The target is a bacterial rRNA small subunit methyltransferase F RNA-binding PUA-like domain-containing protein, possibly just one domain of it.

Target sequence: MSLDWLKSSERETALFALADRFGIPVSAFDGYALYKKGDHISAVRSEAVEADALLHAQEGGIPLLKTGKGGVSKPATAGILVFGVHATKAVADLSSNDLKGLAEGRSLPAGEGKGYVIVRVDGVVAGMALLRDGRMVGQIPKWVTENLKMSGRESFATEG

Starting design, a 64-residue minibinder: GVDLSKYNPPIRYIIREAIKEFEKKADKADTEEEKRELLKEILLFRSPLTPEEVEEVVDSYFSQ

Folding the sequences together gives this model.
Amino acid sequence: MSLDWLKSSERETALFALADRFGIPVSAFDGYALYKKGDHISAVRSEAVEADALLHAQEGGIPLLKTGKGGVSKPATAGILVFGVHATKAVADLSSNDLKGLAEGRSLPAGEGKGYVIVRVDGVVAGMALLRDGRMVGQIPKWVTENLKMSGRESFATEG
Amino acid sequence: GVDLSKYNPPIRYIIREAIKEFEKKADKADTEEEKRELLKEILLFRSPLTPEEVEEVVDSYFSQ
């Protein structure tokens, strides 16, 4: 079974949503094919297009977006972790302590902003958060907190 | 394990998860050549790695 690859107009609409919110240029997705399954849009290296037939993959790739019932697209954390390095706006630079707090389920005081922001610590994308009602609520992957605890000085923000 | 220290943490995580998927599926491949191809295809499909980086990770995995 082959994946449902996006038509050019569908691709443009999806990538514009990321460019509009985060300033991630459409060119960051050169070399990727996009496909949809249900309300999810994912990116796959163009070289892997034939692999879906060999792997008999039903879904996979790098999740980018989920389309909500209200028509509002939600960025996927995995796509932000990969492509968020290209963001030029809607980025929150946080301390390691603040990141830990978000990952533990605590909200942080935030300004009057609304919507999703990319969370960055020491220049490294760590996940995303939602700004609402003066608060920031995180969507920080579990493995981020595990690496923070295990590494100490080799935190998520440490270059490898 | 495979040395992934040159990659940023989110990329290391993605590669490790792809390797876990490969290991769950590898029982169905008979030869090292077939296993190498399977891992290559999983990495191309699941990760942001270029084909050159994929070959590098595959070679590292099977040289252990």

All structures and binding changes here are computed predictions, not measurements.

On binder helix 1, P9, P10, I11 and Y13 cover a hydrophobic patch formed by target L81, V82, W143 and F156. Helix 2 lies along target residues 47–60, with F45 resting among nonpolar residues and R46 hydrogen bonding to the backbone of target E59. In the following loop, binder P48 sits against target I62 and V82.

## Trial 1: R46N

The likely effect of R46N is stronger predicted binding. On helix 2, the arginine's hydrogen bond to the backbone of target E59 gives way to one between asparagine and the backbone of target G61. A short amide may suit this glycine-rich loop better than a long, flexible side chain. Binder P10 also gains target V124, while P9 leaves target F156. This variant becomes the parent.

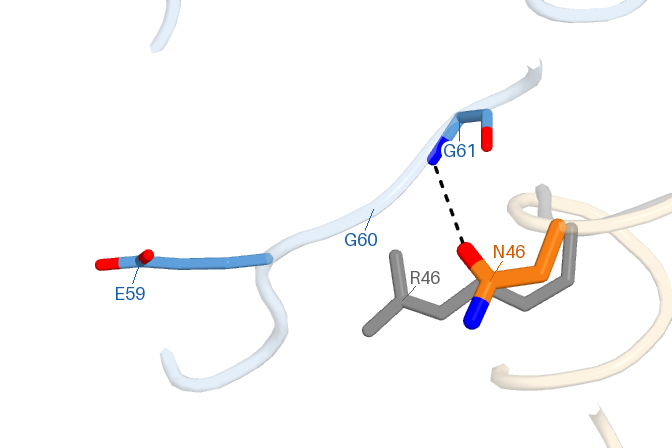
R46N, with the old side chain in gray, the new one in orange and target E59, G60 and G61 in blue. Throughout, dashed lines are the polar contacts of just the one model drawn; the discussion ignores those that don't recur across predictions.

## Trial 2: I14V

Relative to the parent, I14V is predicted to be neutral for binding. The helix 1 isoleucine only grazes target A78, L81 and V82, and valine grazes V82 alone, so the missing methyl group probably contributes little. Binder P10 loses target W143 at no evident cost. The parent stays.

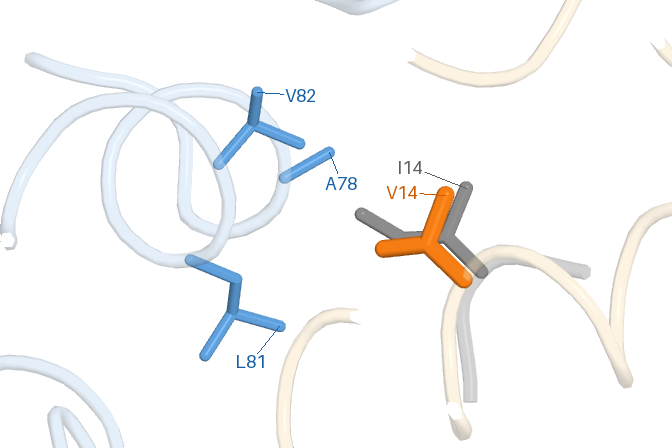
I14V beside target A78, L81 and V82.

## Trial 3: Y13G

My guess from the modelling is that Y13G weakens binding. The tyrosine on helix 1 lies against target L81 and W143, whereas glycine hardly reaches W143. That tryptophan now meets binder I14 and E17 instead of P9 and P10. Lost hydrophobic coverage is a plausible cause, and glycine may also loosen the helix. Y13 is kept.

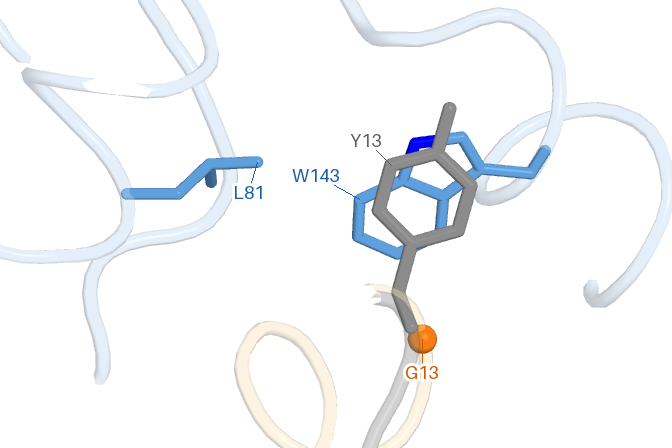
Y13G with target L81 and W143.

## Trial 4: F45V

With F45V, computed affinity improves over the parent. Phenylalanine on helix 2 contacts target L3, V44 and L55, while valine settles against target A53, L54, A57 and G60. Binder I14 gains target A78 and L44 gains target E47, though P10 loses target W143. An aliphatic side chain seems to seat the helix better here than an aromatic ring. F45V is carried forward.

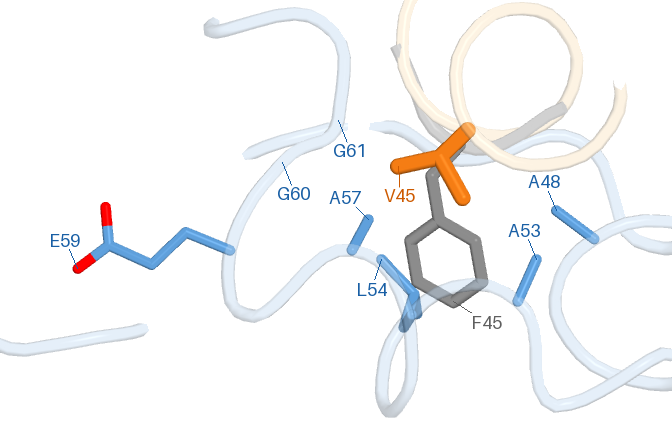
F45V among target residues including A53, L54, A57 and G60.

## Trial 5: I14V

Once I14V is in this newer parent, affinity is expected to be about unchanged. Isoleucine now rests on target A78 and V82, and valine keeps only V82. Binder P48 also loses target I62. Neither lost contact appears essential, and the parent stays.

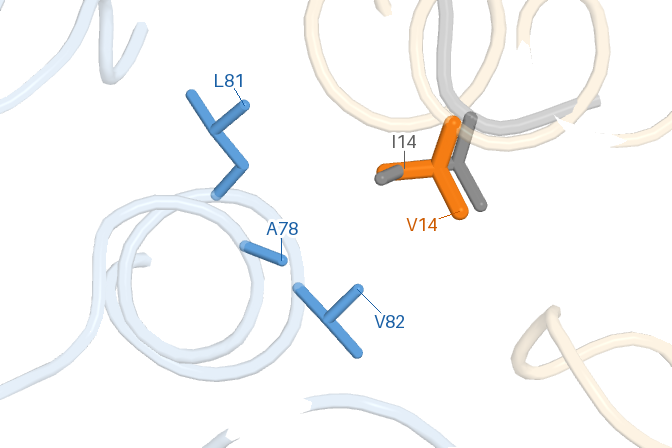
I14V near target A78, L81 and V82.

## Trial 6: P10Y, R12F, V45A, S47D

The likely effect of P10Y, R12F, V45A and S47D together is much weaker predicted binding. In the parent, P10 sits on target L81 and V124, R12 hydrogen bonds to the backbone of target E159, V45 fills the site around target L54, and S47 brushes target R45 and I62.

The variant cannot be placed reliably on the target, so its contacts are unknown. Crowding at binder position 10 or underfilling at 45 could contribute, but no single substitution can be blamed. All are dropped.

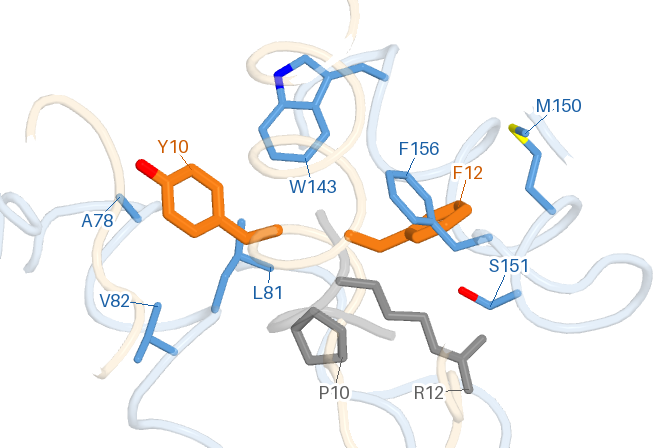
P10Y and R12F with target residues including L81, V82, W143 and F156.

## Trial 7: F22Y

F22Y is modelled as neutral for binding relative to the parent. Neither ring makes a lasting target contact from this helix 1 position, so the added hydroxyl presumably has nothing to offer the interface. F22 remains.

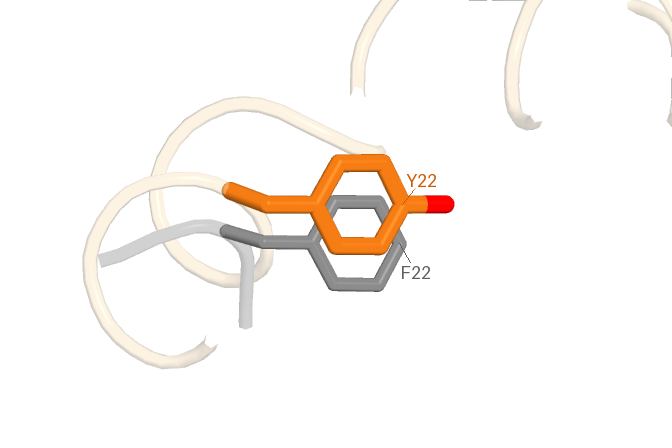
F22Y, with no target residue near enough to draw.

## Trial 8: P10E

I expect P10E to weaken binding sharply. Proline, near the start of helix 1, lies on target L81 and V124, while glutamate lies on L81 and W143. Its neighbours suffer too: P9 loses target V124, I11 loses target V82 and I14 loses target A78. A carboxylate is probably costly on this hydrophobic patch, and the compact proline ring may help seat the whole helix. P10 is kept.

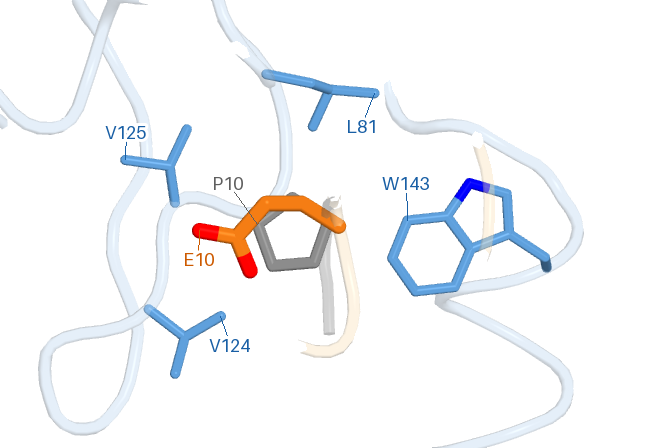
P10E with target L81, V124, V125 and W143.

## Trial 9: L49G

With L49G, predicted affinity falls below the parent's. The loop leucine only skims target R45, and glycine makes a backbone hydrogen bond to target Y32. Binder L44 gains packing and a backbone hydrogen bond with target R45, and P10 gains target W143.

However, binder P9, Y13 and I14 lose target V124, L81 and A78, respectively. A more flexible loop may let the binder shift, giving up helix 1 packing that is worth more than the new bonds. L49 stays.

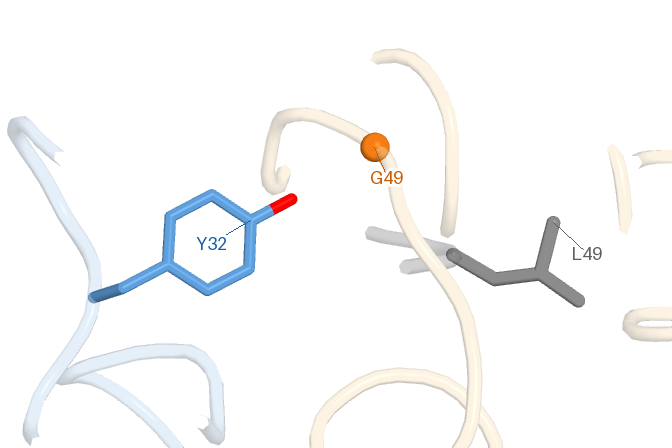
L49G beside target Y32.

## Trial 10: N8S, I14V, K25R, D59N

Once N8S, I14V, K25R and D59N are in the sequence, modelled affinity is higher. Binder positions 8, in a loop, and 59, in helix 3, have no consistent target contact before or after. On helix 1, position 25 trades a glancing contact with target Q58 for one with H56. V14 keeps target V82 but loses A78, and binder P48 loses target I62.

These contacts do not explain the gain. I14V alone is neutral, and the others are not tested separately. The whole set enters the parent.

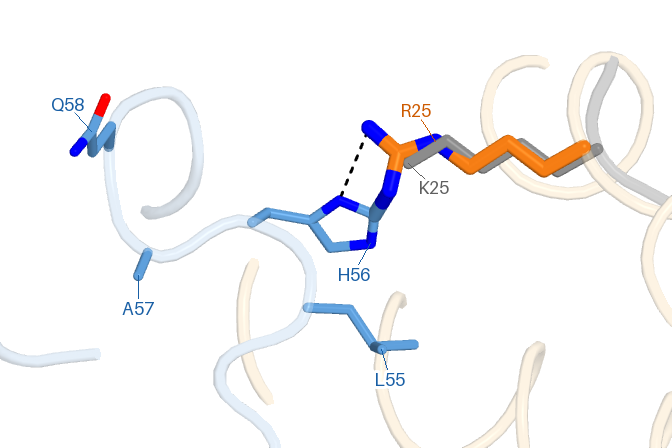
K25R alongside target L55, H56, A57 and Q58.

## Trial 11: Y13M

The likely effect of Y13M is that predicted binding gets stronger. Tyrosine contacts target L81 and W143; methionine keeps L81 and reaches V144, N147 and F156. Binder E17 now leans on target W143. The flexible nonpolar chain may follow this surface better than a flat ring, while supplying the bulk that glycine lacks. Y13M is carried forward.

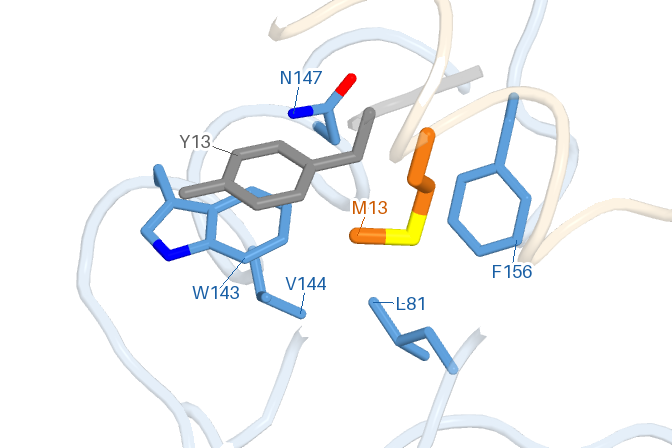
Y13M with target L81, W143, V144, N147 and F156.

## Trial 12: E17I, E41S, S47W, P48W

Relative to the parent, E17I, E41S, S47W and P48W together are predicted to be highly detrimental to binding. In the parent, E17 rests on target W143, E41 lies against target A53 and H56 and hydrogen bonds to the latter, S47 grazes target R45 and I62, and P48 sits on target V82.

No dependable bound arrangement emerges for the variant. Adjacent tryptophans may overcrowd the loop, and serine may be too short to reach target H56, but these effects cannot be separated. None is kept.

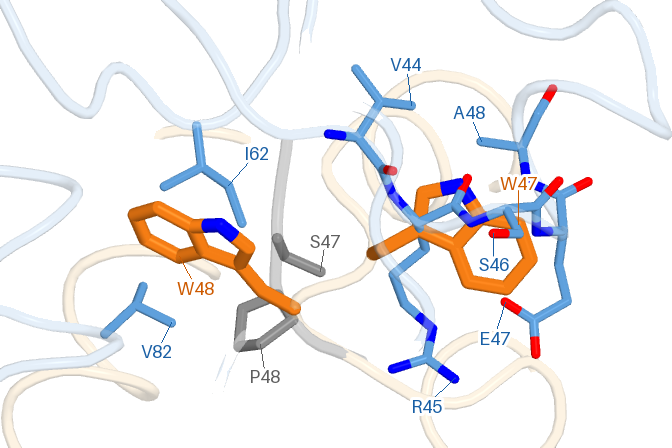
S47W and P48W laid onto the parent's pose, with target residues including R45, I62 and V82.

## Trial 13: G1A, R25K, I42V, V45L

My guess is that G1A, R25K, I42V and V45L together leave computed binding about unchanged. In this parent, R25 lies on target A57 and hydrogen bonds to the backbones of H56 and A57, whereas lysine merely brushes target E59. Binder position 42 loses a faint contact with target A57, and position 1 has no stable contact either way.

L45 keeps target A53, L54 and G60, exchanging A57 for V44 and G61. Gains and losses may cancel, or each may be small. The parent stays.

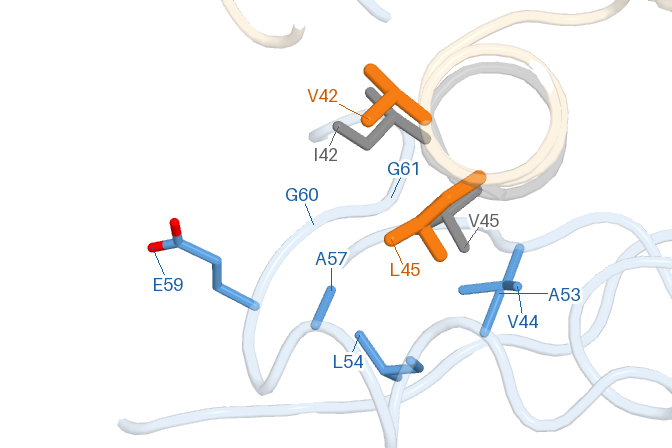
V45L and I42V with target residues including V44, A53, L54, A57 and G60.

## Trial 14: P48E

With P48E, predicted affinity drops far below the parent's. The loop proline rests on target V82, and with glutamate the binder has no trustworthy placement. This single substitution shows that the position is sensitive. Proline probably both shapes the loop and offers a small nonpolar face, a combination that neither glutamate nor the earlier tryptophan supplies. P48 is kept.

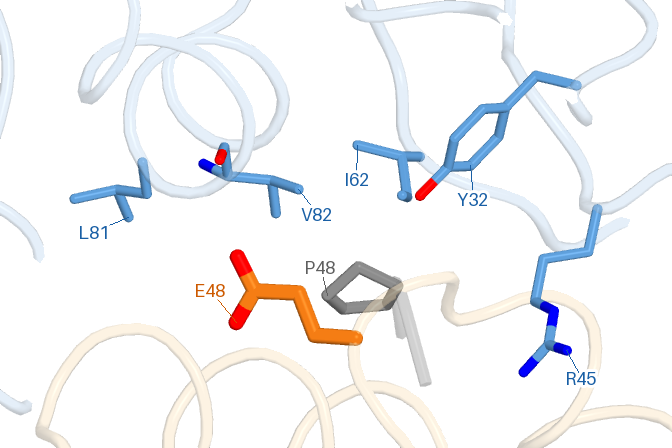
P48E with target Y32, R45, I62, L81 and V82.

## Trial 15: R12K

Once R12K is in the sequence, affinity is expected to stay about the same. The helix 1 arginine has no persistent target contact in this parent, and lysine only just reaches target E159. The swap conserves charge at what seems a peripheral position. R12 remains.

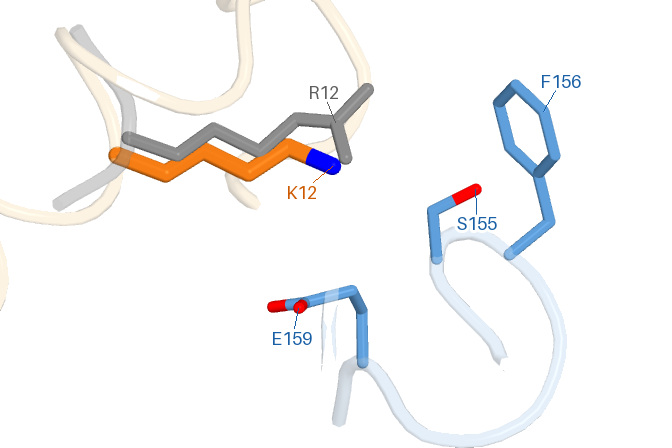
R12K near target S155, F156 and E159.

## Trial 16: V45L

The likely effect of V45L alone is that modelled binding gets neither stronger nor weaker. Leucine keeps valine's contacts with target A53 and L54 but loses A57 and G60. Elsewhere, binder K20 forms a salt bridge with target E146, while binder E21 approaches the like-charged target E59. As in trial 13, the site appears to accept either aliphatic residue. V45 stays.

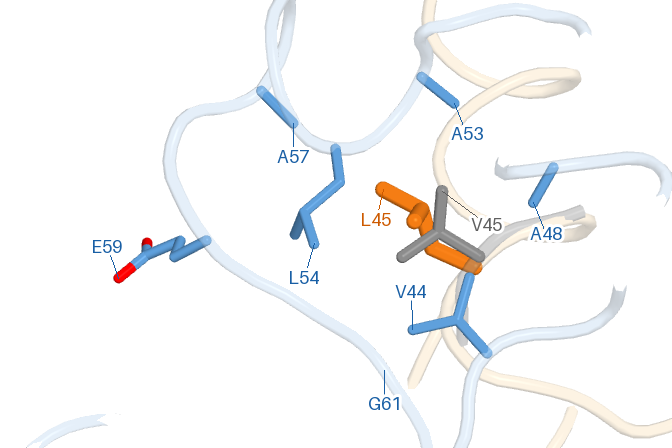
V45L among target residues including V44, A53, L54 and A57.

## Trial 17: D3N

D3N is predicted to be neutral for binding relative to the parent. Neither residue engages the target steadily from the binder's N-terminal loop, which probably explains why removing the charge matters little. The parent is unchanged.

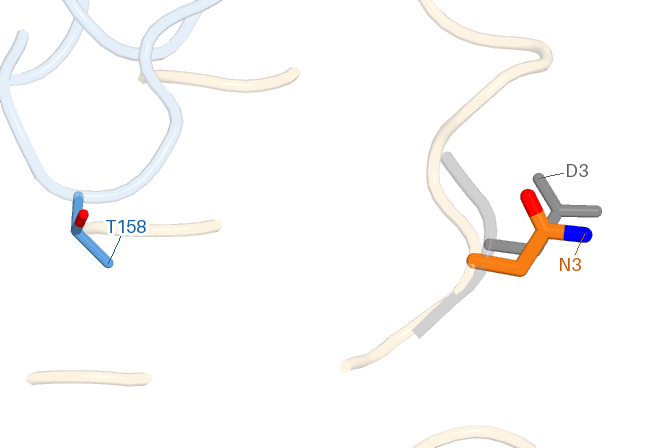
D3N with target T158.

## Final design

The best design is the variant from trial 11, carrying N8S, Y13M, I14V, K25R, F45V, R46N and D59N. It is predicted to bind far better than the starting design, and its interface is modelled with confidence.

Final sequence: GVDLSKYSPPIRMVIREAIKEFEKRADKADTEEEKRELLKEILLVNSPLTPEEVEEVVNSYFSQ

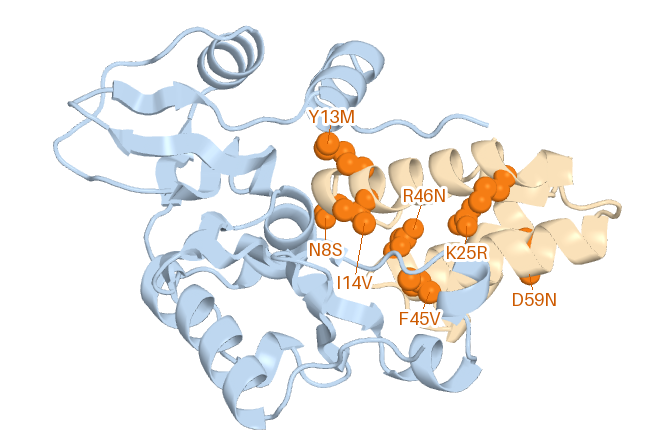
The final complex, with the target in pale blue, the binder in pale orange and side chains that differ from the start as orange spheres.

## What this target wants

The predictions favor nonpolar coverage of target L81, V82, V124, V144 and F156 by binder helix 1, through P9, P10, I11, M13 and V14. Methionine does better than tyrosine at position 13, while position 14 takes isoleucine or valine. Alongside them, binder R16 hydrogen bonds to target N147 and E17 rests on target W143.

On helix 2, they favor valine or leucine at position 45, against target A53 and L54, and asparagine over arginine at 46, bonding to the backbone of target G61. Binder E41 and R25 add hydrogen bonds around target H56, though their individual worth is untested. In the following loop, the predictions favor keeping P48, against target V82, and its neighbour L49.

They argue most clearly against glutamate in place of binder P10 or P48, and also against glycine at 13 or 49. Large aromatics at 10, 12, 47 or 48 are suspect, but appear only in combined substitutions. Conservative changes at peripheral binder positions 3, 12 and 22 make little predicted difference.